The target was a metallophosphoesterase from Hyphomicrobiales.

Target sequence: MSTFLTADTHFGHPLMLTALNRPYSHVDEMDEAMISAWNAVVHPKDTVWHLGDFSMKHEQRRVSEIWHALNGRKHLIIGNHDVDKKGDLLPALSRLDWVSVSHFAEIKHDGQRIMLSHYAPYVWNQAHRGSYAAFGHSHGQVVGMPGTIDVGVDNQGLKPISVEEFIRQAEDSIINAQEVVNTISDRLIGLTDVWKERAKAIKQNRRRINEEEESSSSFRL

Starting minibinder sequence: MKEEVIKVFSEYYPDFSKEDLESAMNKENVQEYLLDYEETGSPLALFEVLNALYEEYEDIKDQ

Computed backbone of the complex, before any changes:
Amino acid sequence: MSTFLTADTHFGHPLMLTALNRPYSHVDEMDEAMISAWNAVVHPKDTVWHLGDFSMKHEQRRVSEIWHALNGRKHLIIGNHDVDKKGDLLPALSRLDWVSVSHFAEIKHDGQRIMLSHYAPYVWNQAHRGSYAAFGHSHGQVVGMPGTIDVGVDNQGLKPISVEEFIRQAEDSIINAQEVVNTISDRLIGLTDVWKERAKAIKQNRRRINEEEESSSSFRL
Amino acid sequence: MKEEVIKVFSEYYPDFSKEDLESAMNKENVQEYLLDYEETGSPLALFEVLNALYEEYEDIKDQ
Repeated sequence: MSTFLTADTHFGHPLMLTALNRPYSHVDEMDEAMISAWNAVVHPKDTVWHLGDFSMKHEQRRVSEIWHALNGRKHLIIGNHDVDKKGDLLPALSRLDWVSVSHFAEIKHDGQRIMLSHYAPYVWNQAHRGSYAAFGHSHGQVVGMPGTIDVGVDNQGLKPISVEEFIRQAEDSIINAQEVVNTISDRLIGLTDVWKERAKAIKQNRRRINEEEESSSSFRL
Repeated sequence: MKEEVIKVFSEYYPDFSKEDLESAMNKENVQEYLLDYEETGSPLALFEVLNALYEEYEDIKDQ
């Protein structure tokens, strides 16, 4: 029995073909190829932790067909596309026999602690003691902190990865920690203009509110 | 980039009327993702715009 990690499959979602350049002509081809790739590595008695964004929001029957075609005992970590506007798990997902459904989890593999969450953590439980973290959401667009790895299918060759392979990747990110940190720093510097514009909007709104309060003050009688 | 998003979405969902697509494009959440895409060019931001439009399309189709 082995344990696998994956995320961001978005089964049934045709727009993934264009948005993320997945190498398929049609959504049916995408789903079939991704099921085949999953089943090529995951045995029916293996465990899979899916770190969120499993499928499209609608078409409950198709979601069920895909879920039952996938090998393994499945756990869900809830992603932002797995819930409705109220934050409740979508009916298409809640009706399925997930082994567990949670917003995050911790697992151990041969004494190695691994944090599981949909979003990339900046800090996580026992990071300073050598714990690793797996995340999704970012579709390979975000390099996480050293010791953290995007396990989403777009970063992992459109298939689940074993915990052993995840650990190897996490170890490599520690070995290359200076390069990883430089990449994060460059990205944050590149976002500075966005934050400057947001700061201007915040200051402007605060000034407008203060002016309205001053105009309505009894001291202005 | 707004024109690009409209073109891509219309290729996948040609039965979504111009009027409904324009109305969906004006929704607050769609506009927020569109601004992210315009600022970053990120595939993640493009996915979020297209997905928000798809949700509007499904809501109208189910009426």

All structures and binding changes described here were predicted by a computational model, not observed in experiments.

## Step 1: V8I

Val8, in the binder's first helix, rested against the target's Thr18. With the V8I substitution, predicted affinity held. Isoleucine touched the same threonine, its extra carbon apparently adding little, and the starting design remained the parent sequence.

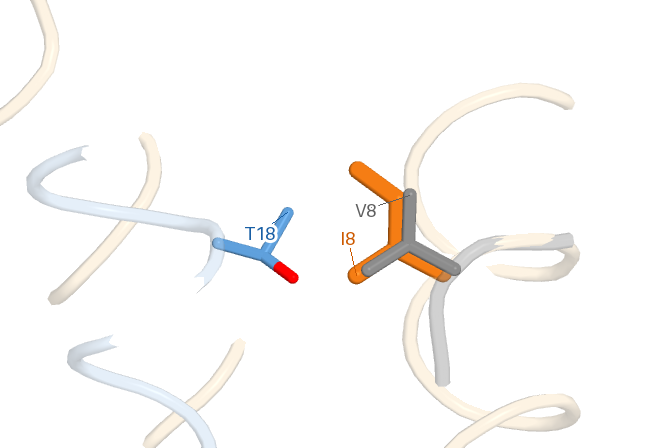
V8I beside the target's Thr18, with the old side chain gray, the new one orange and target residues blue. Dashes in these pictures mark polar contacts in a single prediction; the discussion ignores those that don't recur across predictions.

## Step 2: E39N

Glu39, in helix 3, only grazed the target's Val194. The E39N variant was predicted to bind on par with the parent sequence and was not kept. Asparagine made no lasting contact, and the binder's Tyr54 left the target's His13 at no evident cost.

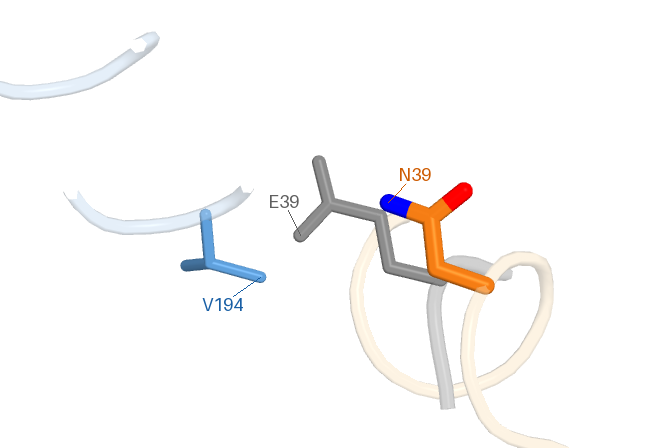
E39N with the target's Val194.

## Step 3: E58V

Glu58, in helix 4, lay against the target's His58. E58V did essentially nothing to modelled binding and was set aside. Valine kept the contact, suggesting that it did not depend on charge.

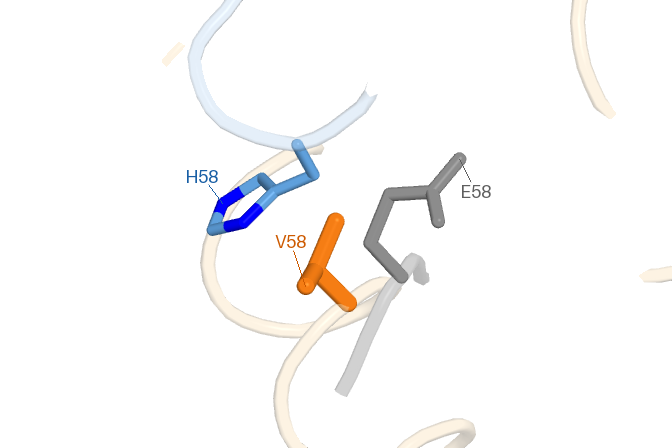
E58V beside the target's His58.

## Step 4: E48Y and E55D

In helix 4, Glu48 hydrogen-bonded to the target's His81, while Glu55 brushed its Lys57. Together, the substitutions were predicted to disfavor complex formation and were dropped. The model could not place this binder reliably, so no new contacts explained the result, though a bulky ring may have disrupted Glu48's hydrogen bond.

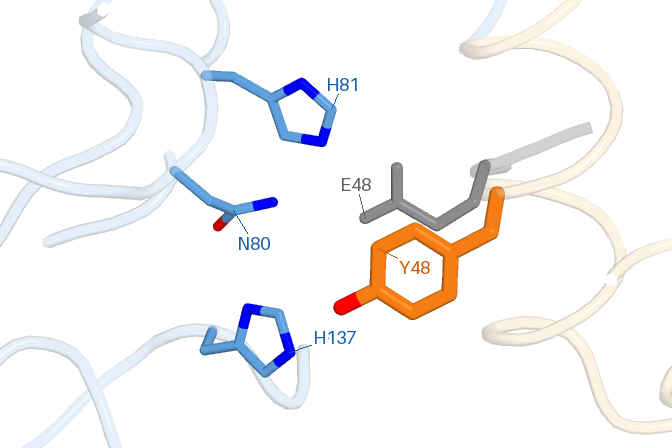
E48Y with the target's Asn80, His81 and His137.

## Step 5: F9Y and D36H

Phe9, in helix 1, leaned on the target's Leu15, whereas Asp36, in helix 3, had no regular partner. This pair worsened predicted binding and was discarded. No dependable bound structure emerged. A hydroxyl may have been unwelcome beside leucine, but neither substitution was tested alone.

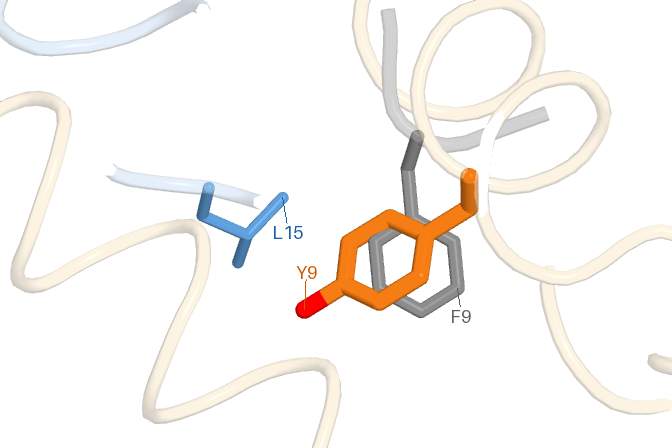
F9Y with the target's Leu15.

## Step 6: N29Y and L46F

Asn29, in helix 3, made no stable target contact, and Leu46, in helix 4, touched the target's Ala19. By the model's reckoning, the variant bound about as well as the parent sequence, which stayed. Tyr29 found no partner, Phe46 kept the alanine contact, and the binder's Phe47 joined it. More aromatic surface there seemed to offer little.

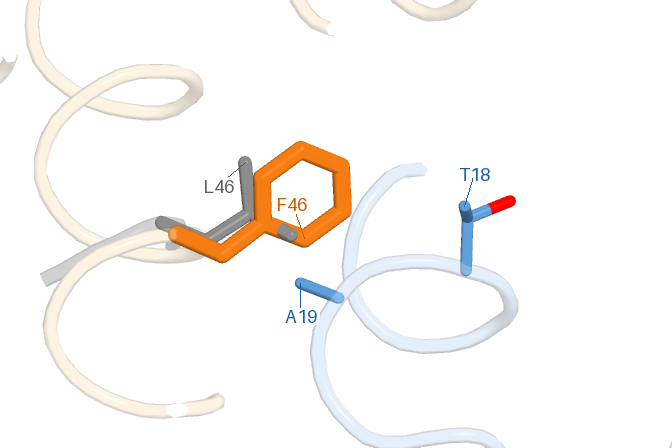
L46F near the target's Thr18 and Ala19.

## Step 7: N51L

Asn51, in helix 4, hydrogen-bonded to the target's His13 and His81. As a result of N51L, predicted affinity increased, and the variant became the parent sequence.

Leucine nestled against both histidines and the target's Leu15, and the binder shifted. Its Tyr12 traded the target's Pro14 for Ala19, its Tyr13 hydrogen-bonded to the Leu15 backbone, and its Leu44 reached the target's Ser138, while its Val8 and Phe9 lost their contacts. Histidine rings offer flat faces as well as hydrogen bonds, so a medium-sized nonpolar side chain plausibly suited this spot.

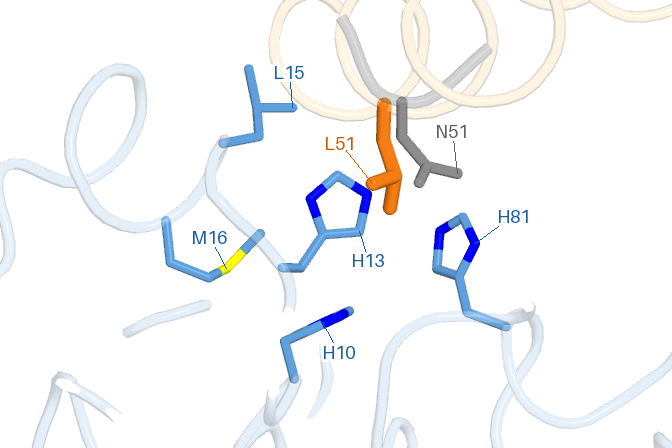
N51L among the target's His13, Leu15 and His81.

## Step 8: V8I and E55D

The binder's Val8 now lacked a steady partner, and its Glu55 lay against the target's Lys57. The variant was predicted to bind more tightly than the parent sequence, and both substitutions were kept. Asp55 retained the lysine contact and added a hydrogen bond to the target's His13, while Ile8 stayed unengaged. That bond may have helped, although the gain belonged to the pair.

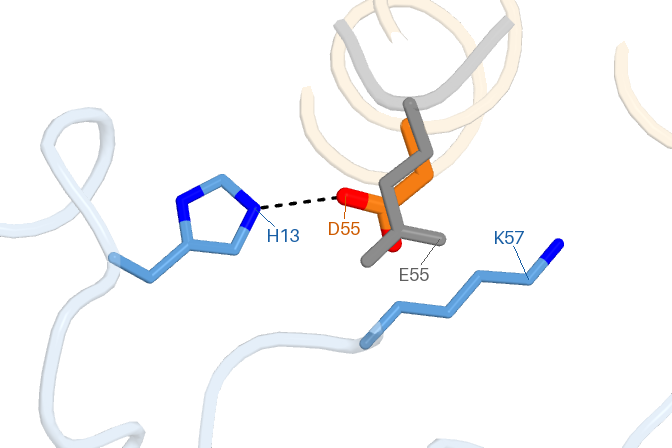
E55D with the target's His13 and Lys57.

## Step 9: M25F and P43K

Met25, in helix 2, had no consistent target contact, and Pro43, in helix 4, skimmed the target's Gln141. The effect on computed binding was negligible, and neither substitution was retained. Phe25 and Lys43 engaged the target no more than their predecessors had.

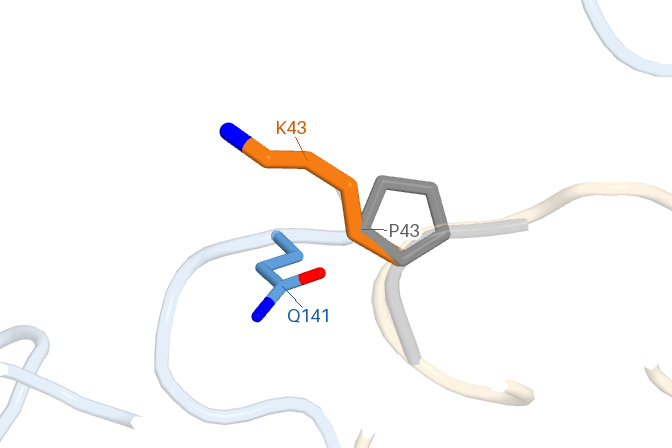
P43K near the target's Gln141.

## Step 10: E56R

Glu56, in helix 4, formed a salt bridge with the target's Lys85. E56R was predicted to strongly disfavor complex formation and was rejected. Arginine found no partner, probably because reversing the charge turned attraction into repulsion. The binder's Tyr12, Tyr13 and Glu48 also lost contacts, and new ones from its Glu58 and Asp62 to the target's His58 did not compensate.

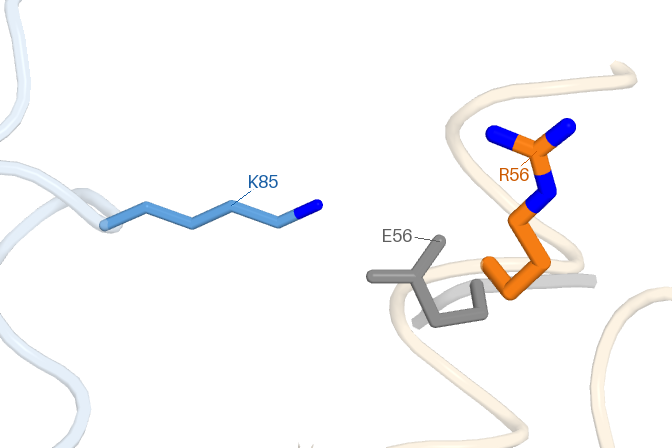
E56R with the target's Lys85.

## Step 11: L44A and L51F

The binder's Leu44 touched the target's Ser138 and made a backbone hydrogen bond to its Gln141. Leu51 sat against the target's His13, Leu15 and His81. Substituting both sharply worsened predicted binding, so the leucines stayed.

Ala44 lost its hold, while Phe51 added the target's His10 and Met16 to its neighbors. The binder's Asp55 parted from His13 and Lys57, and its Tyr12 from Leu15. The larger ring may have crowded the site, the alanine may have left a gap, or both.

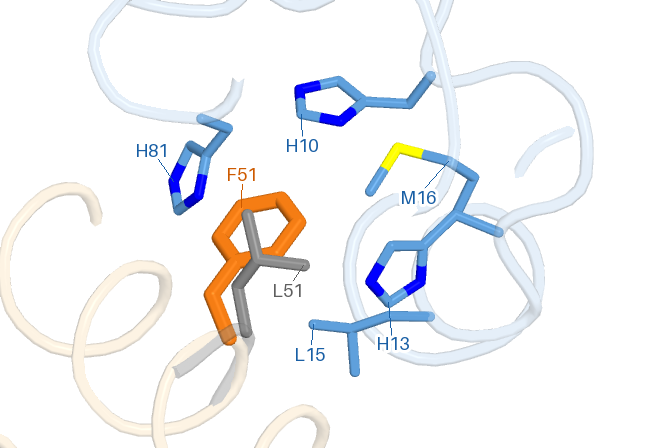
L51F among the target's His10, His13, Leu15, Met16 and His81.

## Step 12: P43K and F47V

In helix 4, Pro43 barely reached the target's Gln141, and Phe47 covered its Met16, Ala19, Leu20 and His139. The model judged the variant a stronger binder, and it became the parent sequence.

Lys43 settled against Gln141 with a backbone hydrogen bond, and Val47 kept all the ring's partners except Ala19. The binder's Ile8, Phe9 and Tyr12 met the target's Thr18, Leu15 and Pro14, respectively, though some other contacts slipped. Since P43K had brought no gain alongside M25F, the smaller valine may have let the binder seat better, but it was never tested alone.

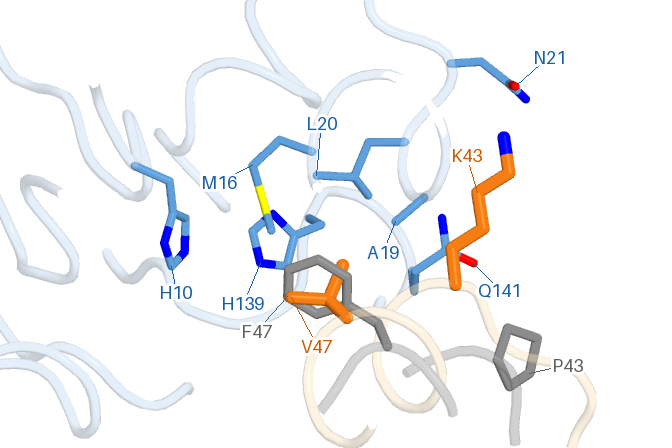
F47V and P43K with the target's Met16, Ala19, Leu20, His139 and Gln141.

## Step 13: L51H and D59A

Leu51 now touched the target's His13, Met16 and His81, and Asp59, farther along helix 4, formed a salt bridge with the target's Lys85. With these substitutions, predicted affinity fell steeply, and both were dropped. His51 kept leucine's neighbors and hydrogen-bonded to His13, but Ala59 lost the bridge. Either that loss or the cost of burying a polar ring could have been responsible.

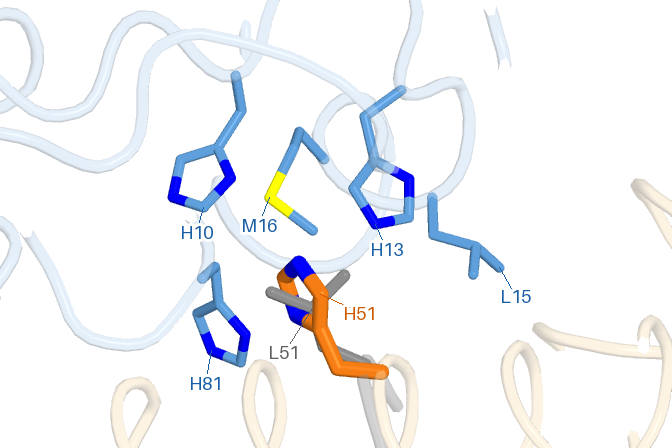
L51H among the target's His13, Met16 and His81.

## Step 14: F9E and Y12S

In helix 1, Phe9 touched the target's Leu15, while Tyr12 spanned the target's Pro14, Leu15, Leu17 and Thr18, hydrogen-bonding to the last. The variant was predicted to bind far more loosely than the parent sequence and was discarded. Its position on the target was uncertain, but replacing both rings with polar groups presumably stripped away hydrophobic packing.

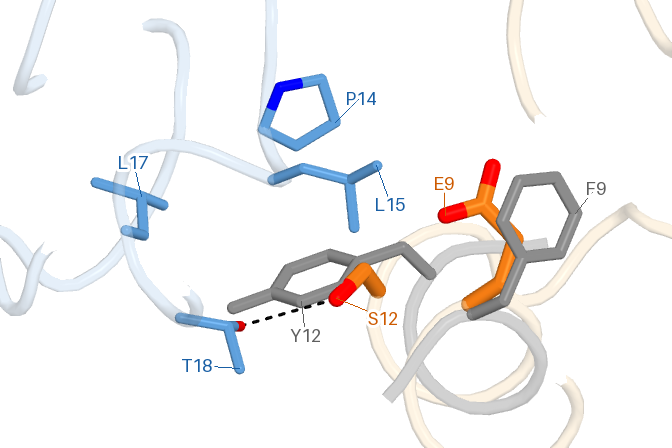
Y12S and F9E with the target's Pro14, Leu15, Leu17 and Thr18.

## Step 15: N29E

The binder's Asn29 still had no regular partner. N29E made essentially no difference to modelled binding and was not adopted. Glutamate likewise found nothing to hold.

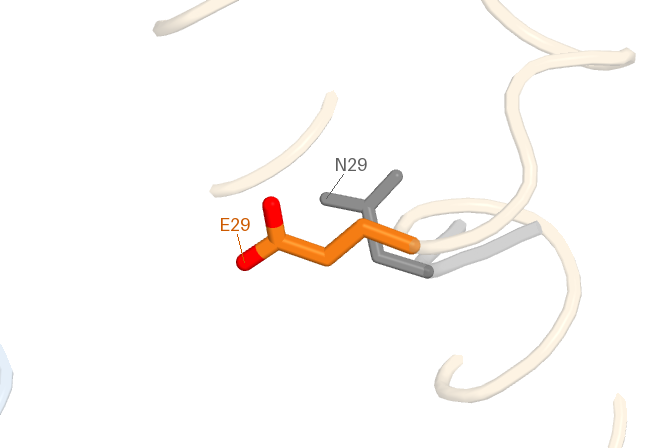
N29E, with no target residue near enough to show.

## Step 16: L44V

The binder's Leu44 lay against the target's His137, Ser138 and Gln141. L44V was predicted to leave complex formation unaffected, and leucine stayed. Valine reached the same residues, so a shorter branched side chain apparently sufficed.

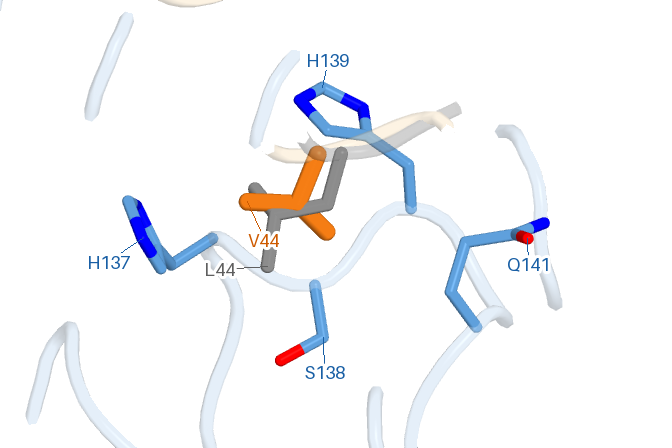
L44V beside the target's His137, Ser138 and Gln141.

## Step 17: E4R

Glu4, in helix 1, made no persistent target contact. Reversing its charge left predicted binding about the same, and the parent sequence stood. Arginine just brushed the target's Thr18, probably too lightly to matter.

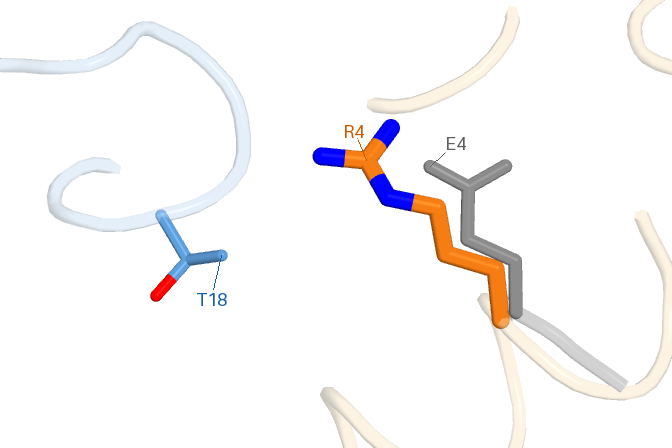
E4R near the target's Thr18.

## Step 18: L35K and L51N

Leu35, in helix 3, had no steady target partner, while Leu51 rested on the target's His13, Met16 and His81. By the model's reckoning, the variant was a weaker binder, and it was not kept. Lys35 stayed unengaged. Asn51 recovered its hydrogen bonds to both histidines but packed only against His81. This echoed step 7's preference for leucine, although L35K may have contributed.

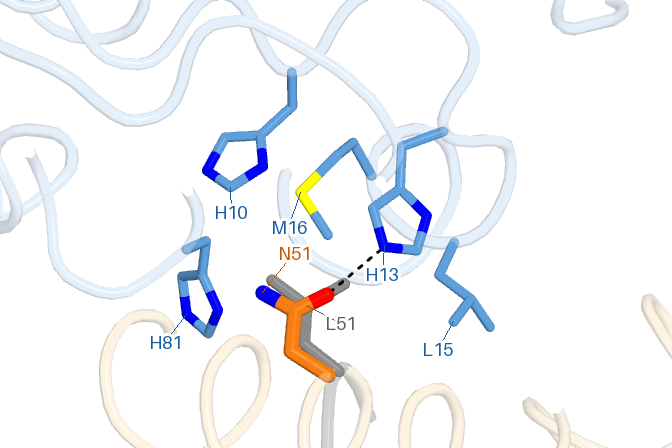
L51N among the target's His13, Met16 and His81.

## What the target wants from a binder

The best design carried V8I, P43K, F47V, N51L and E55D. It was predicted to bind far better than the starting design, with a confidently modelled interface.

Final sequence: MKEEVIKIFSEYYPDFSKEDLESAMNKENVQEYLLDYEETGSKLALVEVLLALYDEYEDIKDQ

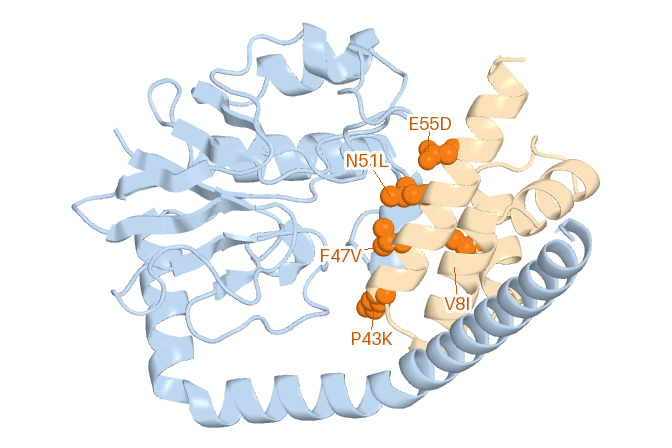
The final complex, with the target pale blue, the binder pale orange and the substituted side chains as orange spheres.

The predictions favored moderately sized aliphatic side chains along binder helix 4: leucine at 51 against the target's His13, Met16 and His81, valine at 47 (introduced with Lys43) against its Met16, Leu20 and His139, and leucine or valine at 44. In helix 1, they favored keeping the aromatic Phe9 and Tyr12 over the target's Pro14 to Thr18 stretch.

Acidic binder residues completed the modelled interface. Glu48 hydrogen-bonded to the target's Asn80 and His81, while Asp55 and Asp59 paired with its Lys57 and Lys85.

The clearest thing to avoid was arginine at binder position 56. Paired substitutions also argued, less directly, against aromatic or polar residues at 51, alanine at 44 or 59, tyrosine at 9 or 48, and removing both rings at 9 and 12.